# Swap by swap through a nanobody interface

The target was the bacterial UPF0102 protein DRP50_02885.

Target sequence: MERNTSSKGKKAEDIAVRYLKSKGYKILDRNYRRRFGEIDVIAVRKKILVFIEVKYRKDTKWGYPFEAVDSDKIRKMELTANAYISNHTLRVKGYRFDVISIIGDESITHMRDVYR

Starting nanobody, numbered sequentially rather than by an antibody scheme: QVQLQESGGGLVQAGGSLRLSCTTSGLNINNYIISWFRQAPGEEREFVGAIYLAFGITDYADSVKGRFTISRDNAKNTFYLQMNSLKTEDTAVYYCAARPLIRVRSYPFNRYWGQGTQVTVSS

Here is the predicted structure of the unmutated complex.
Amino acid sequence: MERNTSSKGKKAEDIAVRYLKSKGYKILDRNYRRRFGEIDVIAVRKKILVFIEVKYRKDTKWGYPFEAVDSDKIRKMELTANAYISNHTLRVKGYRFDVISIIGDESITHMRDVYR
Amino acid sequence: QVQLQESGGGLVQAGGSLRLSCTTSGLNINNYIISWFRQAPGEEREFVGAIYLAFGITDYADSVKGRFTISRDNAKNTFYLQMNSLKTEDTAVYYCAARPLIRVRSYPFNRYWGQGTQVTVSS
């Protein structure tokens, strides 16, 4: 039974959050939105603040979910991350941008420190 | 070396307006975010708004959106907080602050603060 896109995105995000918690991350926010962008998951571990994009693919037929991210999306993520930092007084040592790719409902790839 | 100086605070009646100034020195302004915070007695310092010069964008806390505007004097490295439709709950010490913009690459940074200016809104 096919689900709508928001249902599948919510399920993928839940999988990503459970994975992150199992790896010792504390989830600070989900679906943080400003008029200029959105970040799917914001988490912290070992005083590193991590901004996470969750990607979902049904299968690997068309390649792996990590694809080149255009410069406009990077710019929006940067601005939205800076807005989060501005709106919160956080005691952290650094910042990181990650991608979590979910294939089907069970295959998880956590790509750390992407978009360099 | 980096210096921030607020001015323009004072007493104003509810519904009134006030403009605060933040004069900056020692900054490569294009690499910094200039922001305003406020702190009421016994409360944590609260974000008010910011100007992201590299993006040409301003952003505001929900509590002040539509009433407060941040702008820049292009000639003088001076930033303004225009506060309109003031409410008694806007009473606080207002601070300007500067920090480097965070890029996708992680960097250590220092945040710089002014000394603050008092704004009191009477009913």

Every structure and binding outcome here was computed, and none was measured.

## Mutant 1: Phe109→Ile

The predicted affinity of the Phe109→Ile mutant came out behind that of the starting design, the first incumbent. In the binder's CDR3 loop, Phe109 had rested against target Tyr95. The mutant could not be placed reliably, so lost aromatic packing was only a possible explanation.

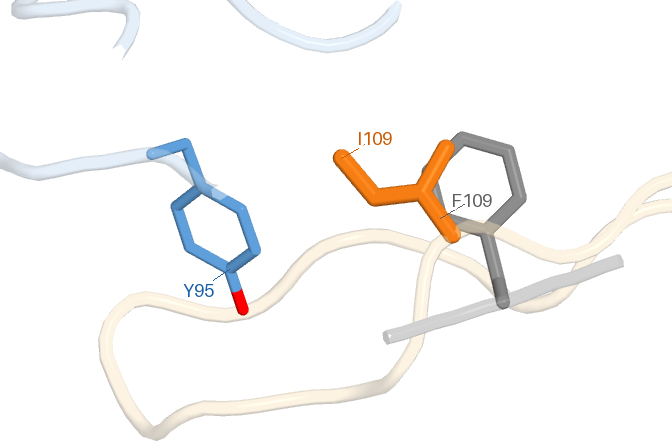
Phe109→Ile beside target Tyr95, with the old side chain gray, the new one orange and the target blue. Throughout, dashed lines are the polar contacts of just the one model drawn; the description keeps to bonds found in a majority of the models.

## Mutant 2: Ile102→Val/Tyr107→Gly

After Ile102→Val/Tyr107→Gly, the binder was predicted to hold the target more tightly, and this mutant became the incumbent. In CDR3, Val102 kept a backbone hydrogen bond to target Asn82 and packing against Ile85 and Tyr95, while trading packing on Asn82 for Phe97. Gly107 shed a ring that had only grazed target Tyr95. Either swap could have supplied the gain.

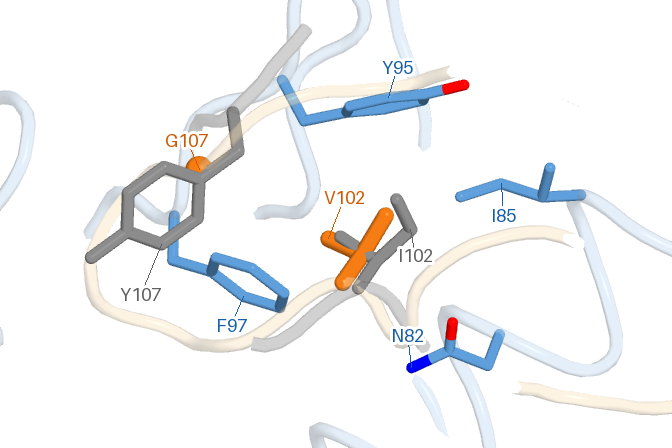
Ile102→Val/Tyr107→Gly with target Asn82, Ile85, Tyr95 and Phe97.

## Mutant 3: Phe55→Leu/Val102→Ala

Judged against the incumbent, the Phe55→Leu/Val102→Ala mutant's modelled hold was looser. In CDR2, Leu55 still met target Leu79 but lost Arg75, while the binder's Ala102 no longer reached target Ile85 or Phe97. Both smaller side chains covered less of the target, which probably accounted for the decline.

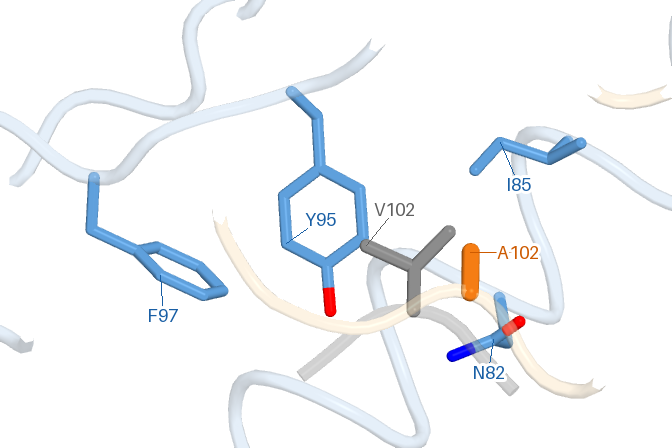
Val102→Ala with target Asn82, Ile85, Tyr95 and Phe97.

## Mutant 4: Asp59→Thr/Val104→Arg

With Asp59→Thr/Val104→Arg applied, predicted binding was greatly reduced. Asp59 in CDR2 had formed a salt bridge with target Arg34, and Val104 in CDR3 had nestled among target Ile74, Glu78, Phe97 and Tyr115. No dependable complex emerged. Removing a charge pair and crowding a largely nonpolar site with arginine were both plausible causes.

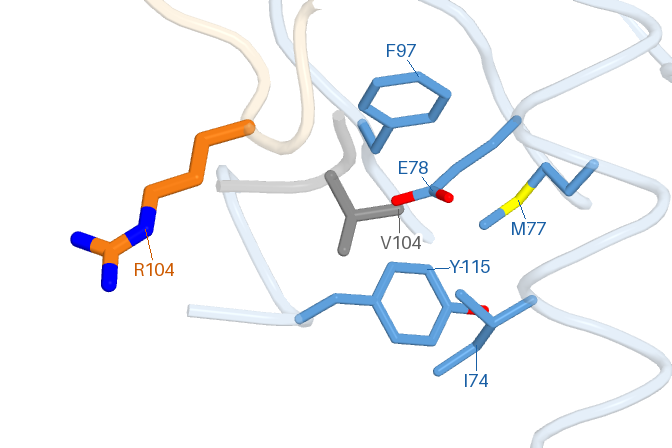
Val104→Arg laid onto the earlier design's pose, with target Ile74, Met77, Glu78, Phe97 and Tyr115.

## Mutant 5: Leu101→Pro

The computed affinity of the Leu101→Pro mutant came out even with that of the incumbent, which stayed. Leu101 in CDR3 had leaned on target Asn82, whereas proline only brushed it. Contacts elsewhere came and went, so the leucine's packing was perhaps either minor or compensated.

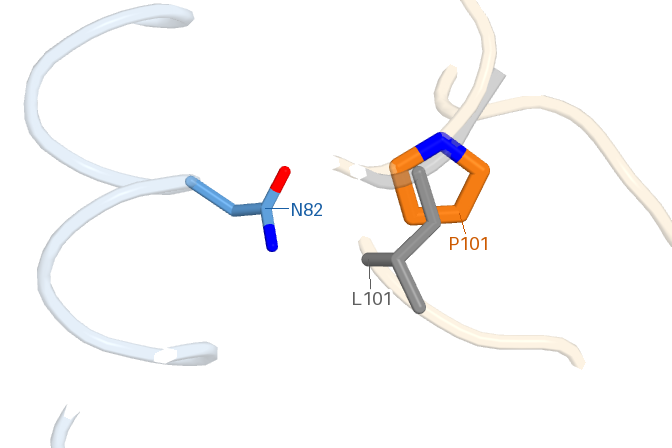
Leu101→Pro beside target Asn82.

## Mutant 6: Tyr52→Pro/Arg103→Gly

After Tyr52→Pro/Arg103→Gly, the binder was expected to hold on far more loosely than the incumbent. Tyr52 in CDR2 had lain against target Leu79 and Asn82 and hydrogen-bonded to Ser86, while Arg103 in CDR3 had paired with target Glu78. Neither replacement offered those side-chain interactions, and proline may have distorted CDR2, but there was no trustworthy pose to check.

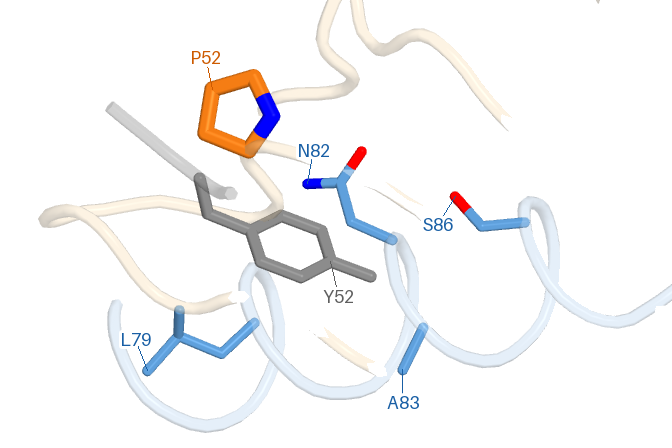
Tyr52→Pro with target Leu79, Asn82, Ala83 and Ser86.

## Mutant 7: Arg105→Gly/Phe109→Ile

The Arg105→Gly/Phe109→Ile mutant's predicted hold was firmer than the incumbent's, and both CDR3 swaps were kept. Arg105 had scarcely reached the target, but Gly105 formed backbone-to-backbone hydrogen bonds with target Phe97 and Val114. Ile109 retained packing against target Ile85 and Tyr95, added Gly94 and bonded to the backbone of Lys93.

Phe109→Ile alone had hurt the starting design, so context may have mattered. Glycines at binder positions 105 and 107 possibly let the loop lie along the target's strand in a way that accommodated isoleucine.

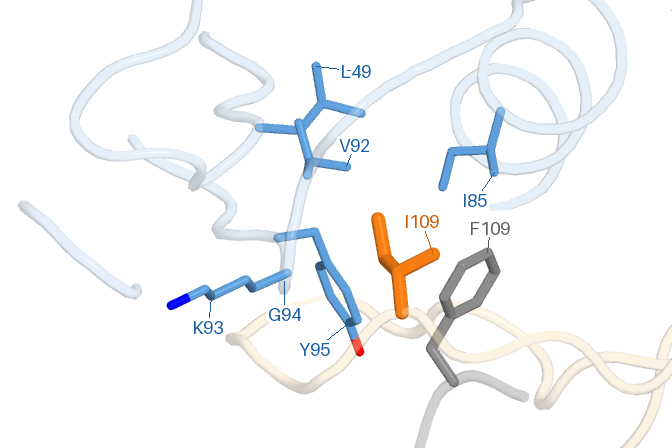
Phe109→Ile with target Leu49, Ile85, Val92, Lys93, Gly94 and Tyr95.

## Mutant 8: Ser106→Glu

With Ser106→Glu applied, modelled binding was reduced relative to the incumbent. The serine side chain in CDR3 had hydrogen-bonded to target Asp113. Glutamate instead put a negative charge beside that aspartate, and binder Gly105 lost its bond to target Val114. Repulsion probably unsettled this stretch of the loop.

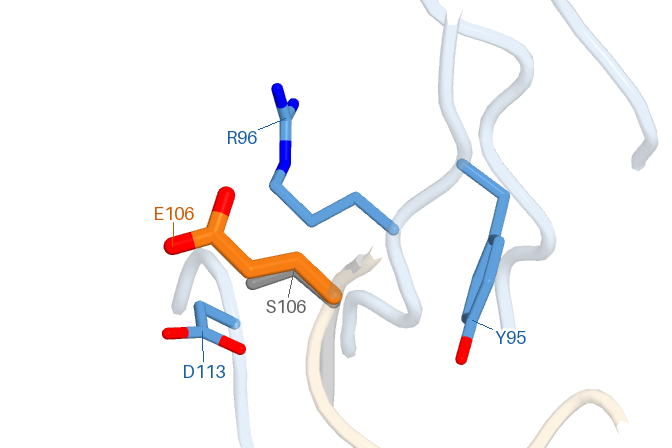
Ser106→Glu with target Tyr95, Arg96 and Asp113.

## Mutant 9: Gly105→Leu/Gly107→Asn

The predicted affinity of the Gly105→Leu/Gly107→Asn mutant came out far behind the incumbent's. The two CDR3 glycines had paired with the target's backbone, Gly105 at Phe97 and Val114, and Gly107 at Tyr95. The mutant's placement was uncertain. Glycine allows close approaches and unusual backbone angles, which larger residues may have prevented.

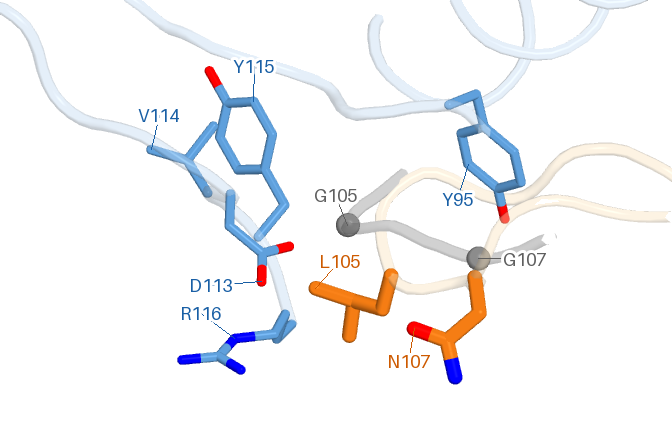
Gly105→Leu/Gly107→Asn laid onto the earlier design's pose, with target Tyr95, Asp113, Val114, Tyr115 and Arg116.

## Mutant 10: Ile109→Arg

After Ile109→Arg, the binder was predicted to grip far more loosely than the incumbent. Arginine found no stable partner, forfeiting isoleucine's packing against target Ile85, Gly94 and Tyr95 and its backbone bond to Lys93. This mostly nonpolar patch seemed ill suited to a long, charged side chain.

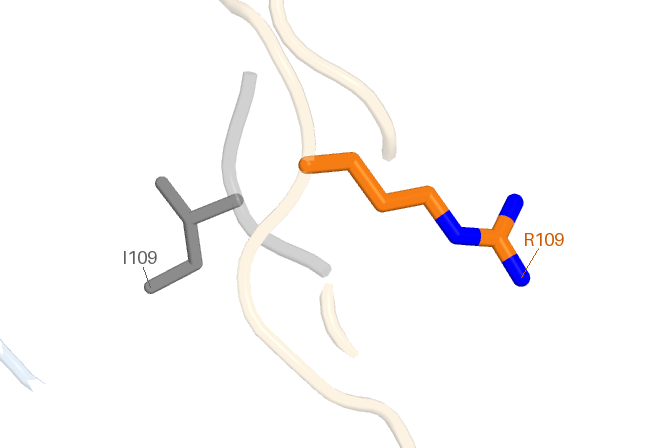
Ile109→Arg with the old binder laid onto the new pose and no target residue near enough to draw.

## Mutant 11: Val104→Gly

Judged against the incumbent, the Val104→Gly mutant's computed hold was firmer, and the swap was carried forward. Glycine kept the backbone bond to target Glu78 but gave up all of valine's packing, and the binder also lost two salt bridges. In return, binder Ala54 bonded to target Arg75, and binder Val102 met target Asn82. These contacts did not readily explain the gain; relief of strain in CDR3 was one possibility.

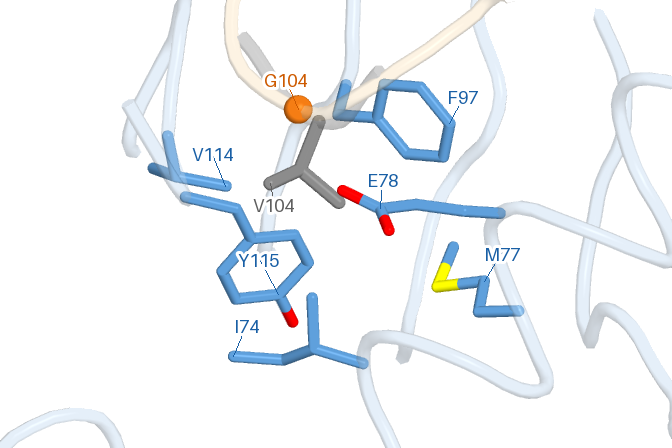
Val104→Gly with target Ile74, Met77, Glu78, Phe97, Val114 and Tyr115.

## Mutant 12: Arg111→Phe

With Arg111→Phe applied, predicted binding was enhanced, giving a new incumbent. Near the end of CDR3, arginine had only skimmed target Ile85 and Ser86. Phenylalanine settled against that isoleucine, and binder Ile109 gained contact with target Val92. The ring probably extended the hydrophobic cluster there.

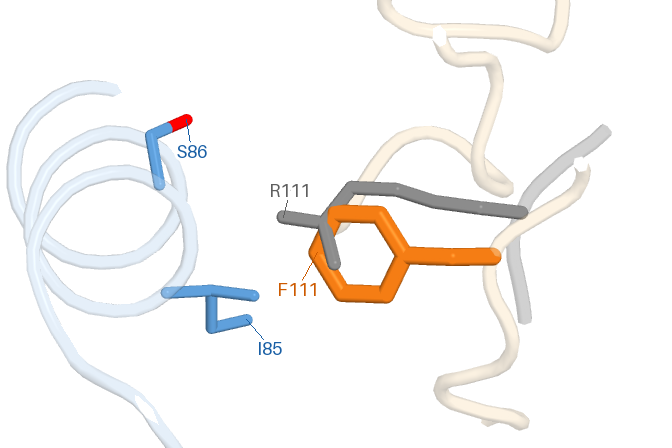
Arg111→Phe with target Ile85 and Ser86.

## Mutant 13: Gly104→Asn/Ile109→Val

The modelled affinity of the Gly104→Asn/Ile109→Val mutant fell far behind the incumbent's. In CDR3, Asn104 added contacts with target Ile74 and Tyr115, while the shorter Val109 lost only target Leu49. The contacts alone did not explain so large a drop. A side chain at 104 may have strained the loop, or the reach to Leu49 may have mattered.

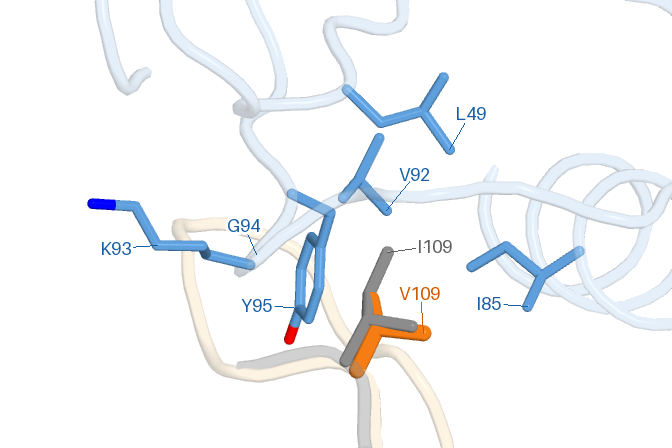
Ile109→Val with target Leu49, Ile85, Val92, Lys93, Gly94 and Tyr95.

## Mutant 14: Asp59→His

After Asp59→His, the binder was expected to hold the target far more loosely than the incumbent did. The CDR2 aspartate had formed salt bridges with target Arg34 and Arg35, whereas histidine made only glancing contact with Arg34 and Asn87. Binder Tyr52 and Ala54 also lost hydrogen bonds. This single swap pointed to the negative charge as an anchor for CDR2.

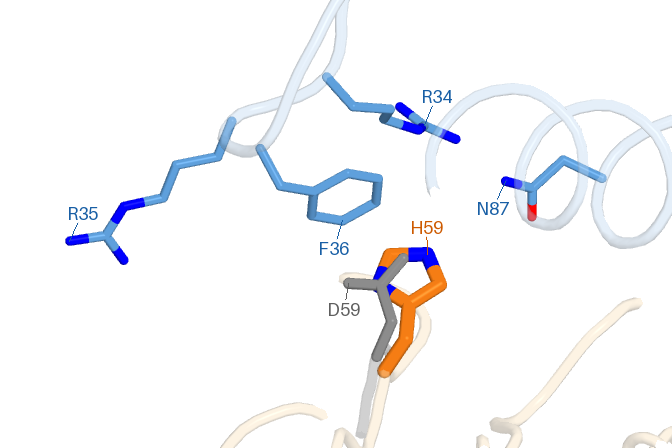
Asp59→His with target Arg34, Arg35, Phe36 and Asn87.

## Mutant 15: Phe55→Glu

The Phe55→Glu mutant's predicted hold was looser than the incumbent's. The CDR2 ring had covered target Arg75, Glu78 and Leu79, but glutamate made no lasting contact, even with the arginine. Lost packing, perhaps compounded by repulsion from target Glu78, was the likely cause.

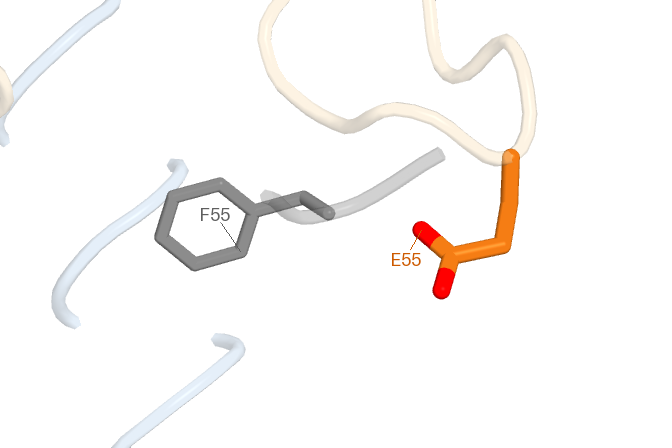
Phe55→Glu with the old binder laid onto the new pose and no target residue near enough to draw.

## Mutant 16: Ile33→Val/Ile57→Glu

With Ile33→Val/Ile57→Glu applied, computed binding was roughly maintained, and the incumbent stayed. Glu57 in CDR2 kept contact with target Leu79 and added a salt bridge to Arg35. Val33 in CDR1 had only a light touch on target Asn82, and binder Phe111 slipped off target Ile85. Gains and losses may have cancelled.

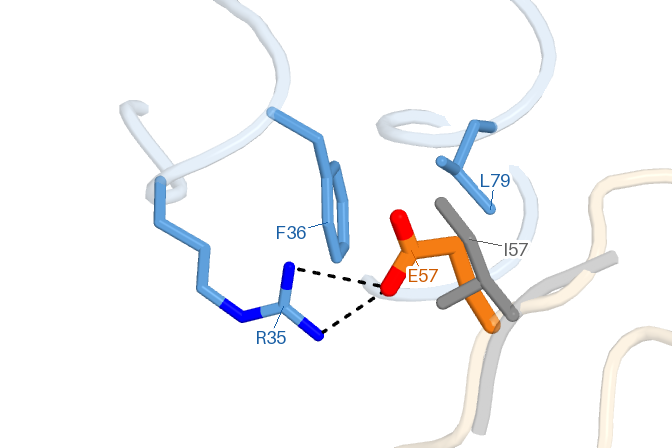
Ile57→Glu with target Arg35, Phe36 and Leu79.

## Mutant 17: Phe55→Tyr/Ile57→Val

The predicted affinity of the Phe55→Tyr/Ile57→Val mutant came out about even with the incumbent's, so neither CDR2 swap was kept. Tyr55 preserved the ring's packing and added a hydrogen bond to target Glu78, while Val57 touched target Phe36 as well as Leu79. These conservative swaps added contacts without evident benefit.

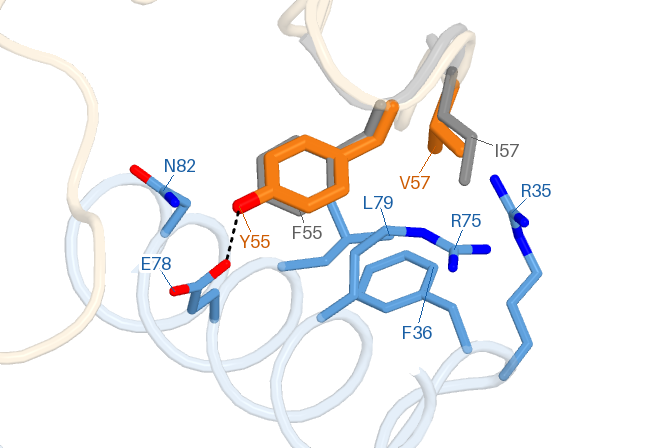
Phe55→Tyr/Ile57→Val with target Arg35, Phe36, Arg75, Glu78, Leu79 and Asn82.

## The resulting design and its lessons

The best design overall was mutant 12, predicted to bind far better than the start. It carried Ile102→Val/Val104→Gly/Arg105→Gly/Tyr107→Gly/Phe109→Ile/Arg111→Phe, all in CDR3.

Final sequence: QVQLQESGGGLVQAGGSLRLSCTTSGLNINNYIISWFRQAPGEEREFVGAIYLAFGITDYADSVKGRFTISRDNAKNTFYLQMNSLKTEDTAVYYCAARPLVRGGSGPINFYWGQGTQVTVSS

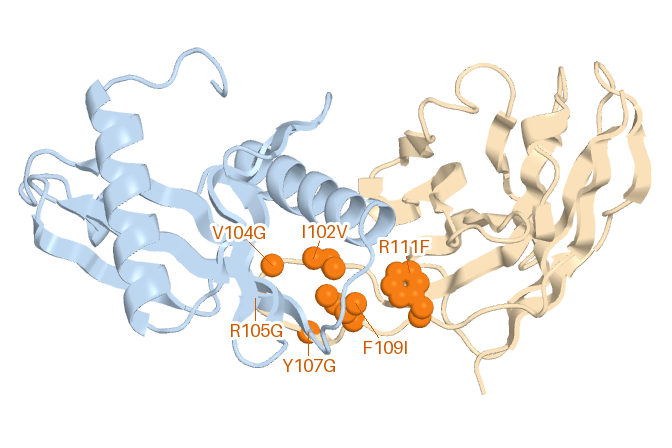
The whole final complex, with the target pale blue, the binder pale orange and side chains that differ from the start as orange spheres.

The predictions favored a CDR3 that laid its backbone along the target from Lys93 to Phe97, with glycines at binder positions 104, 105 and 107 and a small hydrogen-bonding serine at 106. Around that stretch, they favored nonpolar Val102, Ile109 and Phe111 gathered on target Ile85, although Ile109 appeared in an improved design only once the loop had gained glycines.

In CDR2, they favored Asp59 facing target Arg34 and Arg35, and an aromatic ring at 55 against the target's helix. Binder Tyr52, changed only in a pair, and Phe47 and Arg99, never varied, also lined that helix. Binder positions 33, 57 and 101 tolerated the swaps tried.

The predictions argued against restoring bulk at the CDR3 glycines, placing an acid at binder position 55 or 106, putting arginine at 109, or removing the charge at 59. Less certainly, because those swaps came in pairs, they also disfavored trimming the nonpolar side chains at 55, 102 and 109 below their final sizes.